# An antibody Fv against a bacterial DUF503 protein

A phenylalanine on a β-strand marked the binding site on the target, a bacterial DUF503 domain-containing protein. Around its ring lay further strands, short loops and one side of a helix, which an antibody Fv approached with both chains. All structures and outcomes here were computed, and none was confirmed by experiment.

Target sequence: MIIGVLTLDFFLAYSHSLKEKRRFINSFIGRIQHRFNVSVSEVDFQDSWQRARIAVALVNSEGSMVRQVMDKILAEANDYPEAVLSGHKLDLY

Starting Fv: VH: QVQLQESGPGLVKPSETLSLTCTVSGGSISSYNWTWIRQPPGKGLEWIGYITPRGITIYNPSLKSRVTISVDTSKSQFSLKLSSVTAADTAVYYCATLSQSSDYLGLGMDVWGHGTTVTVSS VL: DIQMTQSPSSVSASVGDRVTITCRASQGIESYLAWYQQKPGKAPKLLIYAADKLESGVPSRFSGSGSGTDFTLTISSLQPEDFATYYCQQLFSPHITFGQGTKVEIK

Predicted structure:
Amino acid sequence: MIIGVLTLDFFLAYSHSLKEKRRFINSFIGRIQHRFNVSVSEVDFQDSWQRARIAVALVNSEGSMVRQVMDKILAEANDYPEAVLSGHKLDLY
Amino acid sequence: QVQLQESGPGLVKPSETLSLTCTVSGGSISSYNWTWIRQPPGKGLEWIGYITPRGITIYNPSLKSRVTISVDTSKSQFSLKLSSVTAADTAVYYCATLSQSSDYLGLGMDVWGHGTTVTVSS
Amino acid sequence: DIQMTQSPSSVSASVGDRVTITCRASQGIESYLAWYQQKPGKAPKLLIYAADKLESGVPSRFSGSGSGTDFTLTISSLQPEDFATYYCQQLFSPHITFGQGTKVEIK
Repeated sequence: MIIGVLTLDFFLAYSHSLKEKRRFINSFIGRIQHRFNVSVSEVDFQDSWQRARIAVALVNSEGSMVRQVMDKILAEANDYPEAVLSGHKLDLY
Repeated sequence: QVQLQESGPGLVKPSETLSLTCTVSGGSISSYNWTWIRQPPGKGLEWIGYITPRGITIYNPSLKSRVTISVDTSKSQFSLKLSSVTAADTAVYYCATLSQSSDYLGLGMDVWGHGTTVTVSS
Repeated sequence: DIQMTQSPSSVSASVGDRVTITCRASQGIESYLAWYQQKPGKAPKLLIYAADKLESGVPSRFSGSGSGTDFTLTISSLQPEDFATYYCQQLFSPHITFGQGTKVEIK
């Protein structure tokens, strides 16, 4: 059993309120949940207008499958139009 | 391998706009976050800002009102404009990549240009 | 913004010495820290990223450690080519900041 956790750090250069940040968070989480069979949630910086940390979790019997899915999610995060992906980390357990 | 070269006028008059270009070769301009850094004579490094492949700009708050960074993909170039310059803006100006690893967060600036000296003097 | 404070400002050392440079962040930056070497008249060169990971092509005598607020760059056995100024840099905040630099000089 392999458990993957992808942590994504975003900076929202154009966000001027928690409401604008919530719009991004809901859009991103919704897109990922719709396209991938994963658990995804905001896990830090909830009080910041311009920062978000989102975690994605996936369980599979094969680590290669976990990496393939997380690479696709990382590509989505890195190309998301209103946010800067400022960092990421993939952990396998 | 990505290579970077700064170019532009070495002398700028006070109150005018400093304008520099970084030419990118050996890689795609759409692959990296492109960064400007400066170093006044005998002093440390100061980050100016960067631009993402998607055109999002992040600037040093102390310079934000005077700085513009832009990219021209057809010319494989990105640029810096710093308005209303004073003698305090005299420095060596570097362009650099802000890289992102597929494996880990928190990367540094892994490729730098050679630097270009800009002097602000009347 | 996050202030980065290096110490010492300079160190005088001999070839073969172990040199330690510290960098302190004004708030927690996890492991989002890089170290650079700069020789006179040259651009900075990335040595260490993610606090403790060695950049490709950098000699193994260089190492980084720390997380949170306190970070260390160590040169295990100083070589003649290591006389330079060293900078730390945080990348935790999108507003990137550098330490003020540490000059390593020959004794």

Numbering runs sequentially along each chain and follows no antibody scheme. Binder residues are marked heavy or light, and all others belong to the target.

At the start, heavy CDR2 covered Val84, heavy CDR3 ran alongside His88, and the light chain met Asp9, Phe11, Phe45, Arg51 and Arg53. Each step was made on the running best, initially the starting Fv, and compared with it. Substitutions were carried forward only where stated.

## Heavy CDR2 and the surrounding loops

Step 1 changed heavy threonine 52 to phenylalanine, heavy arginine 54 to lysine, heavy tyrosine 104 to tryptophan and light glutamate 30 to glutamine. Predicted affinity fell. Heavy Phe52 reached Phe11 as well as Val84, but the salt bridges from heavy Arg54 to Asp79 and from light Glu30 to Arg53 disappeared. The pose shifted, and heavy Leu105 lost its backbone hydrogen bond with His88. The new packing apparently did not repay these losses.

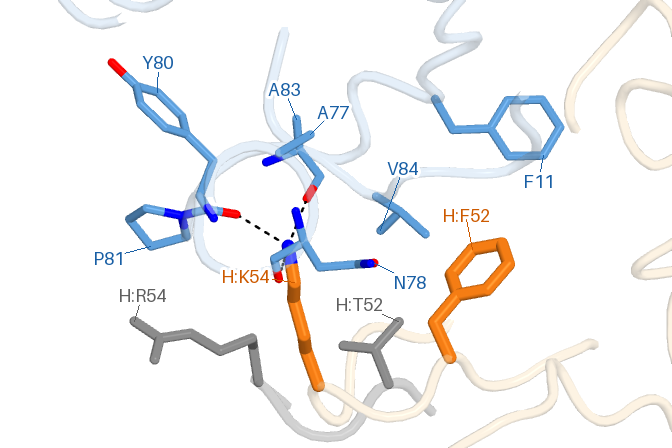
Heavy arginine 54 to lysine and threonine 52 to phenylalanine near Phe11, Tyr80, Ala83 and Val84, with old side chains gray, new ones orange and target residues blue. Here and below, any dashes link polar atoms that lie close in one sampled model; the text follows the consensus of the predictions, so the two can differ.

Step 2, heavy threonine 52 to arginine with light tyrosine 32 to serine, ranked far worse. Heavy Thr52 had rested against Val84, and light Tyr32 had hydrogen-bonded to Asp9. The variant could not be placed reliably, so its contacts were unknown. A long, charged side chain may have suited the valine poorly, and serine was perhaps too short to reach the aspartate.

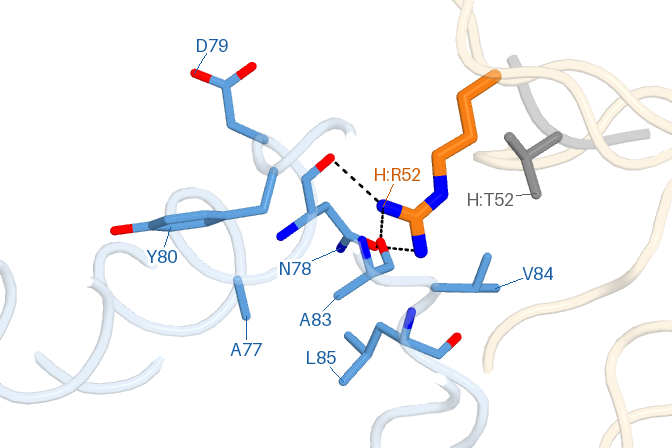
Heavy threonine 52 to arginine, with target Asn78, Asp79 and Val84.

In step 3, heavy isoleucine 58 to tyrosine and heavy serine 101 to tyrosine came out far behind in the prediction. Heavy Ile58 had lain against Phe11 and Val84, while the backbone of heavy Ser101 bonded to His88. Either new ring might have crowded the interface, but no trustworthy pose emerged to show it.

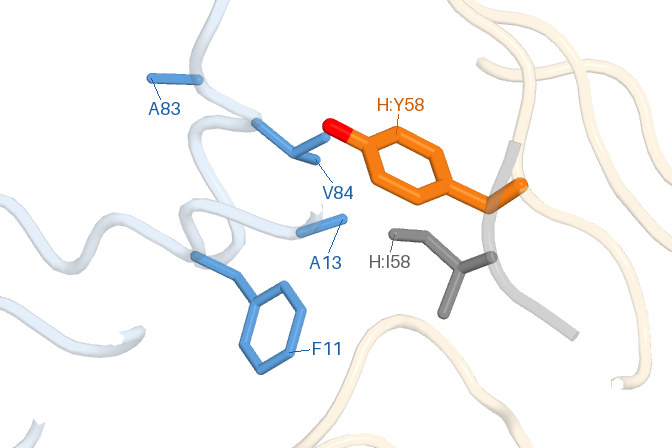
Heavy isoleucine 58 to tyrosine, with target Phe11, Ala13 and Val84.

Step 4 paired heavy tyrosine 50 to phenylalanine with light phenylalanine 92 to proline, and the variant was predicted to bind worse. Heavy Tyr50 had touched Val84. Light Phe92 had leaned on Phe45 and Arg51 and bonded to the latter through its backbone. The new pose was uncertain, although proline, which lacks an aromatic face and constrains the backbone, could have disturbed both interactions.

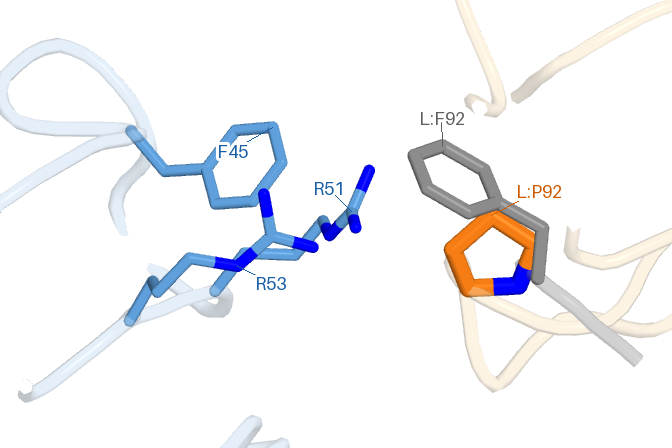
Light phenylalanine 92 to proline, with target Phe45, Arg51 and Arg53.

## Where the chains meet around Phe11

Step 5 made a single substitution, light proline 94 to methionine, and predicted affinity rose sharply. Proline had contacted only Phe11, whereas methionine also reached Ala13 and Gln50. Nearby, heavy Ile58 moved from Phe11 to Ala13, and the backbone of heavy Thr57 gained a hydrogen bond to Tyr14. The long, flexible, nonpolar side chain probably filled space that proline had left open. This design became the running best.

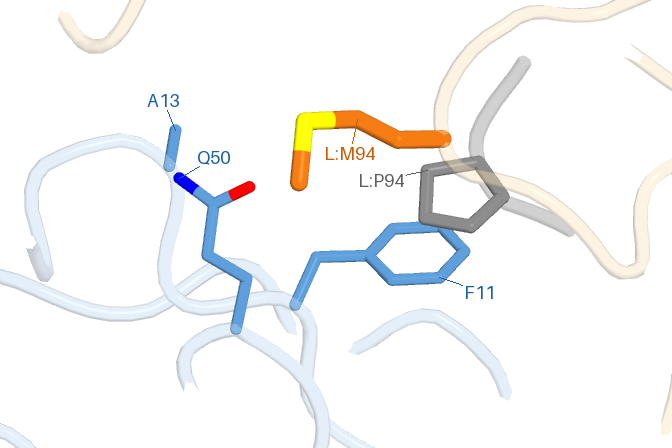
Light proline 94 to methionine, with target Phe11, Ala13 and Gln50.

Step 6 combined heavy tyrosine 50 to leucine, heavy arginine 54 to glycine, heavy serine 102 to threonine and light serine 93 to aspartate. It ranked worse. Heavy Leu50 no longer held Val84, heavy Gly54 could not pair with Asp79, and light Met94 slid from Ala13 and Gln50 toward Ser86. The other two substituted positions kept their contacts, which pointed tentatively to the heavy CDR2 changes.

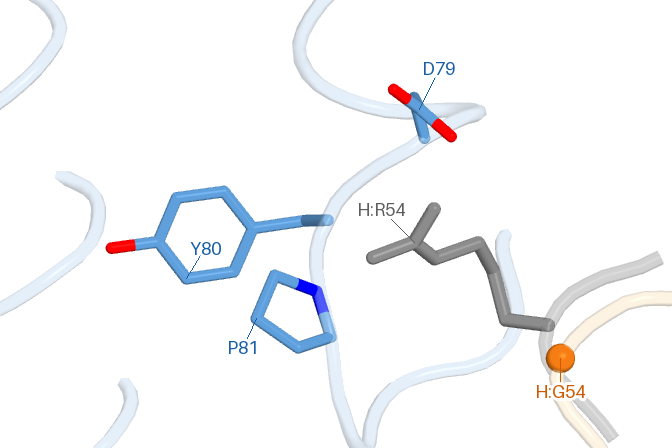
Heavy arginine 54 to glycine, with target Asp79, Tyr80 and Pro81.

With heavy isoleucine 56 to arginine and light serine 93 to glycine in step 7, predicted affinity fell steeply. Heavy Ile56 had nestled among Tyr14, Glu82, Ala83 and Val84. Arginine instead lay against Asp79 and bonded to the backbone of Asn78 and Ala83, while its heavy-chain neighbours lost their holds on Val84, Tyr14 and Ala13. Light position 93 stayed peripheral. New polar contacts seemed a poor exchange for close nonpolar packing.

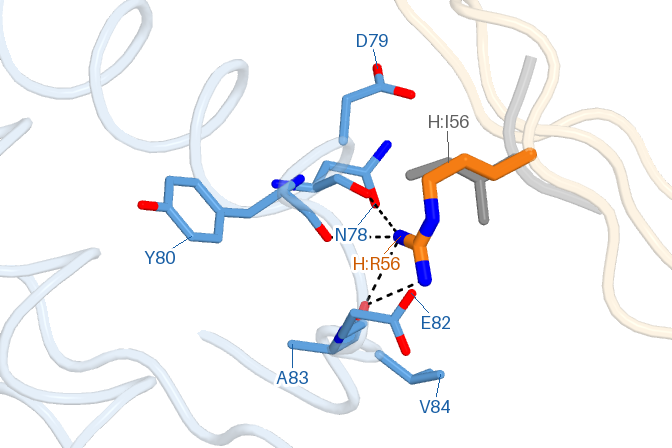
Heavy isoleucine 56 to arginine, with the old binder laid onto the new pose beside target Asn78, Asp79, Ala83 and Val84.

Step 8 changed heavy aspartate 103 to serine, heavy glycine 106 to asparagine, light phenylalanine 92 to lysine and light methionine 94 to leucine. The result ranked far worse and had no dependable pose. Lysine replaced a ring beside Arg51 with a like charge, a plausible penalty, but the four effects could not be separated.

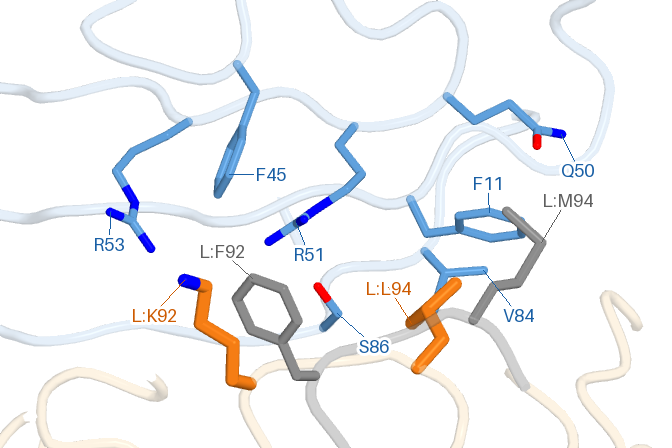
Light phenylalanine 92 to lysine and methionine 94 to leucine, with target Phe11, Phe45, Gln50 and Arg51.

## The two CDR3 loops

Step 9, heavy aspartate 103 to asparagine, left predicted affinity about the same. Aspartate had only grazed His88, Lys89 and Leu90, and asparagine grazed His88. The negative charge evidently contributed little, despite the nearby lysine.

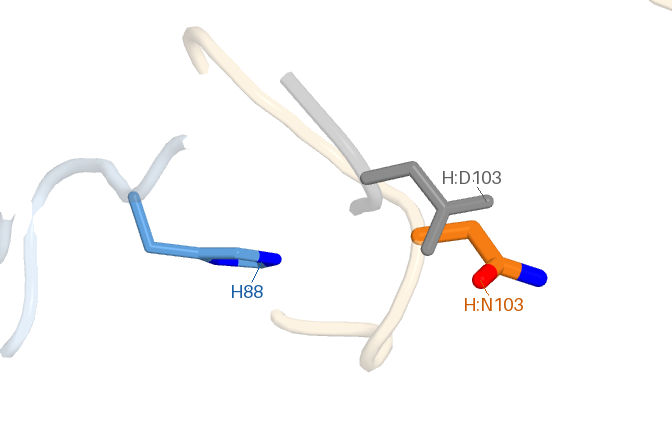
Heavy aspartate 103 to asparagine, with target His88.

In step 10, heavy serine 102 to tyrosine and light methionine 94 to proline came out far behind in the prediction. Heavy Tyr102 kept the backbone bond to His88 and added packing against Asp71 and Leu74. Light Pro94 retreated to Phe11 alone, and the heavy-chain contacts gained in step 5 vanished. That reversal made proline the likelier cause.

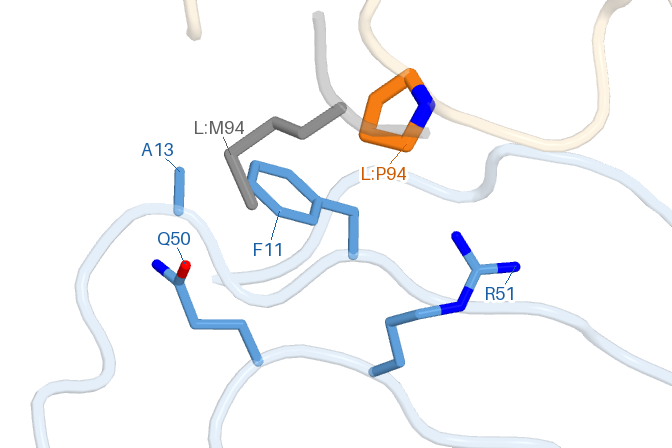
Light methionine 94 to proline, with target Phe11, Ala13 and Gln50.

Step 11 changed only light methionine 94 to leucine, and the design was predicted to bind worse. Leucine kept Phe11 but missed Ala13 and Gln50, and heavy Ile58 also let go of Ala13. Nonpolar character alone appeared insufficient, presumably because the branched leucine lacked methionine's reach.

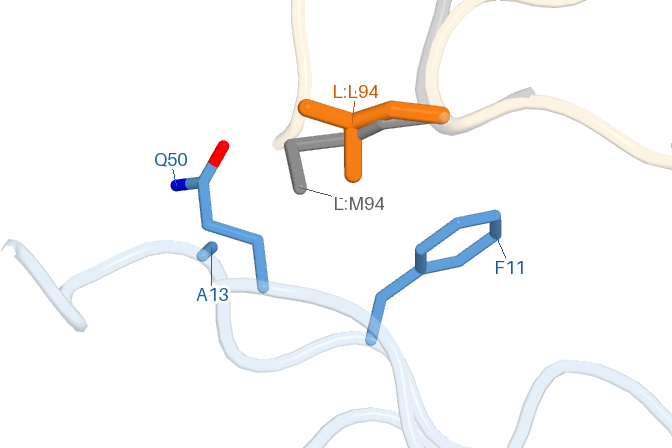
Light methionine 94 to leucine, with target Phe11, Ala13 and Gln50.

## The His88 strand and adjoining helix

Step 12 brought heavy leucine 105 to phenylalanine and light leucine 91 to serine. Predicted affinity rose. Heavy Leu105 had covered Gly87 and His88, and the ring extended this to Thr7, Asp9 and Lys89. Backbone pairing with His88 passed from heavy position 105 to heavy Tyr104, and heavy Gln100 gained a hydrogen bond to His88 as heavy Ser102 lost one. Light position 91 still only brushed Phe11. Either substitution could have encouraged this rearrangement, and both entered the running best.

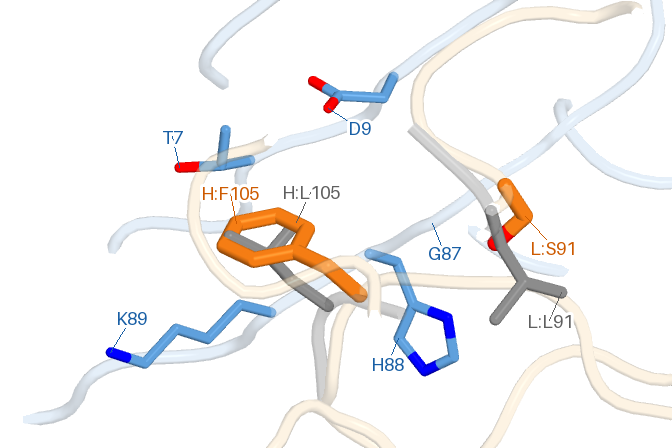
Heavy leucine 105 to phenylalanine and light leucine 91 to serine, with target Thr7, Asp9, Gly87, His88 and Lys89.

Step 13 altered the heavy chain alone: proline 53 to lysine, serine 101 to glycine, serine 102 to tyrosine and aspartate 103 to asparagine. It came out ahead in the prediction. Heavy Tyr102 reached Leu74 on the helix, while heavy Asn103 kept its backbone bond to His88, lay against Lys89 and bonded to the Leu90 backbone. Heavy Lys53 and heavy Gly101 made only glancing contact. The asparagine had been neutral in step 9, so any benefit from it probably depended on its surroundings. All four substitutions joined the running best.

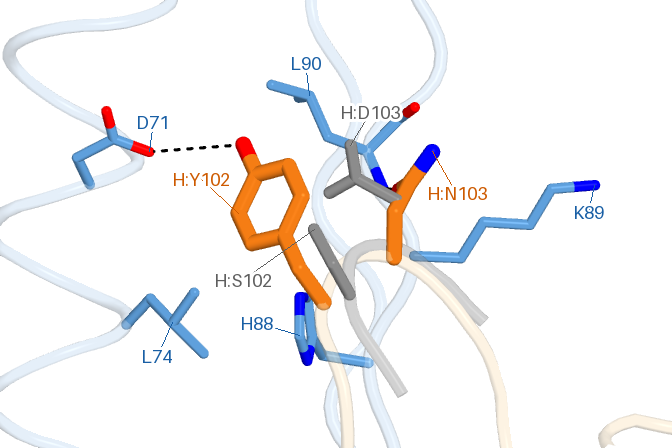
Heavy aspartate 103 to asparagine and serine 102 to tyrosine, with target Leu74, His88, Lys89 and Leu90.

## Across the sheet from Arg51 to His88

Step 14, light glutamate 55 to glutamine with light serine 93 to aspartate, ranked about level with the running best. Light position 55 had no lasting contact in either form, and light position 93 merely skimmed Phe11 and Arg51. Both seemed too peripheral for charge to matter.

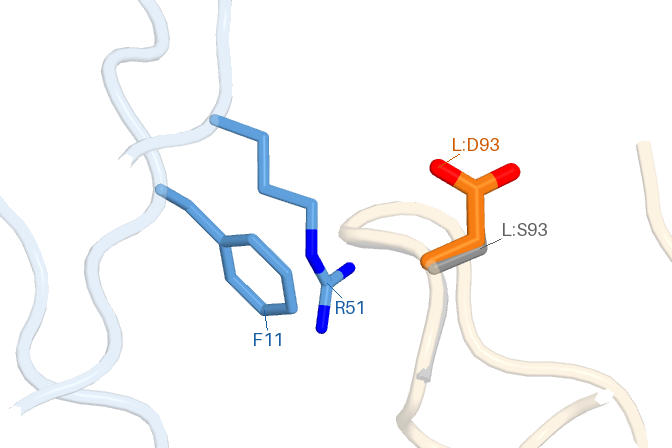
Light serine 93 to aspartate, with target Phe11 and Arg51.

Step 15 combined heavy glutamine 100 to alanine, heavy glycine 101 to serine, light serine 91 to asparagine and light methionine 94 to isoleucine. The variant was predicted to bind far worse. Heavy Ala100 bonded to His88 through its backbone but lacked glutamine's packing against Ser86 and Gly87. Light Ile94 missed Gln50, heavy Asn103 lost its bond to His88, and heavy Phe105 left Thr7 and Asp9. Losses in both CDR3 loops may have added up.

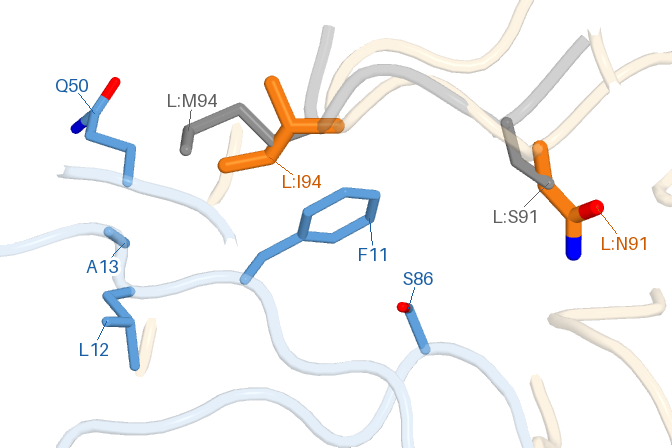
Light methionine 94 to isoleucine and serine 91 to asparagine, with target Phe11, Ala13, Gln50 and Ser86.

After heavy glycine 55 to serine and heavy phenylalanine 105 to glycine in step 16, predicted affinity hardly moved. Heavy position 55 remained at the edge of Tyr14. The ring's broad packing disappeared, but heavy Gly105 paired with the His88 backbone, heavy Tyr104 settled on Lys89 and light Tyr32 reached Gly87. These contacts may have compensated, which cautioned against crediting step 12 to the ring alone.

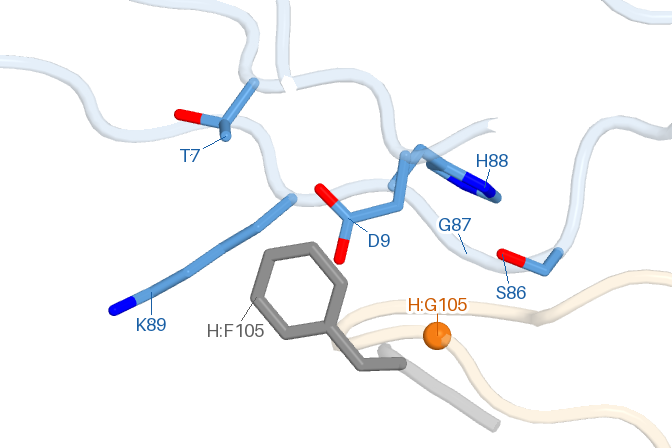
Heavy phenylalanine 105 to glycine, with target Thr7, Asp9, Gly87, His88 and Lys89.

Step 17, heavy tyrosine 104 to phenylalanine with light phenylalanine 92 to leucine, ranked worse. Heavy Phe104 preserved the backbone pairing with His88. Light Leu92 held Arg51 but lost Phe45, suggesting that the missing contact between aromatic rings was responsible, although neither substitution was tested alone.

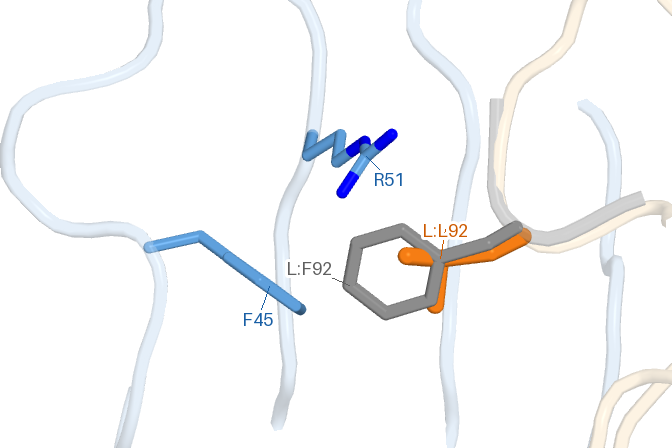
Light phenylalanine 92 to leucine, with target Phe45 and Arg51.

Step 18 changed light serine 93 to aspartate by itself and came out about even in the prediction. As in step 14, both side chains stayed on the fringe of Phe11 and Arg51, and no salt bridge formed.

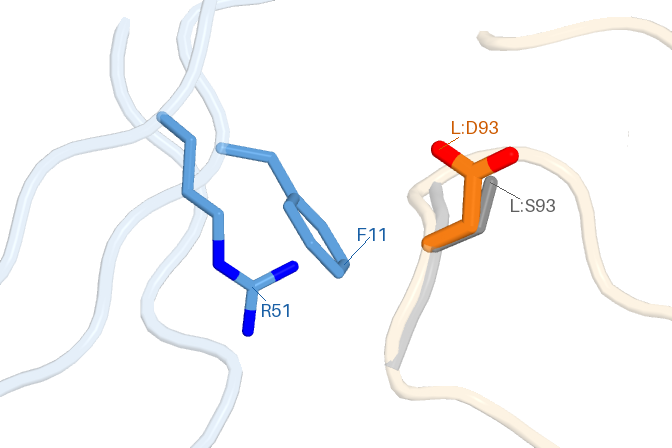
Light serine 93 to aspartate, beside target Phe11 and Arg51.

## The whole interface

The overall best was the design from step 13, which ranked far better than the start and had a confidently modelled interface. It carried light Ser91 and Met94, together with heavy Lys53, Gly101, Tyr102, Asn103 and Phe105.

Final Fv: VH: QVQLQESGPGLVKPSETLSLTCTVSGGSISSYNWTWIRQPPGKGLEWIGYITKRGITIYNPSLKSRVTISVDTSKSQFSLKLSSVTAADTAVYYCATLSQGYNYFGLGMDVWGHGTTVTVSS VL: DIQMTQSPSSVSASVGDRVTITCRASQGIESYLAWYQQKPGKAPKLLIYAADKLESGVPSRFSGSGSGTDFTLTISSLQPEDFATYYCQQSFSMHITFGQGTKVEIK

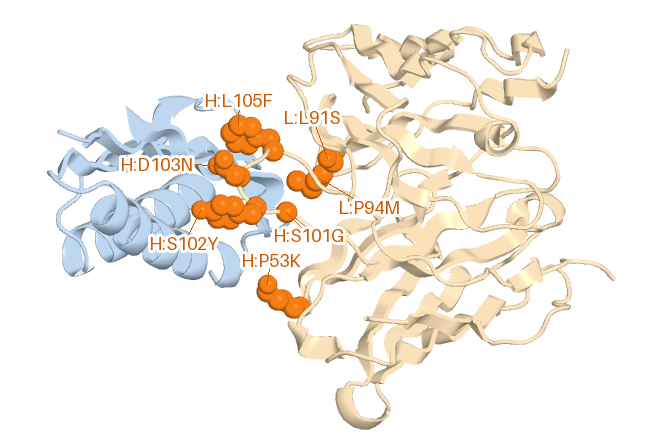
The whole final complex, with the target pale blue, the binder pale orange and side chains that differ from the start as orange spheres.

The predictions most clearly favored a long, flexible, nonpolar side chain at light position 94, where only methionine spanned Phe11, Ala13 and Gln50. On the weaker evidence of combined substitutions, they also favored an aromatic ring at light 92 against Phe45, compact residues at heavy 52, 56 and 58 around Val84 and Ala13, and arginine at heavy 54 opposite Asp79. Light Glu30 and light Tyr32 supplied polar partners for Arg53 and Asp9.

Along the His88 strand, the favored arrangement was backbone hydrogen bonding from heavy CDR3, supported by the amides of heavy Gln100 and Asn103, with heavy Tyr102 reaching the helix. Heavy 105 accepted phenylalanine or glycine, and light 55 and 93 tolerated changes of charge. The predictions argued against proline or branched residues at light 94 and, less certainly, against removing the ring at light 92, breaking the salt bridges, or placing bulky or charged side chains over Val84.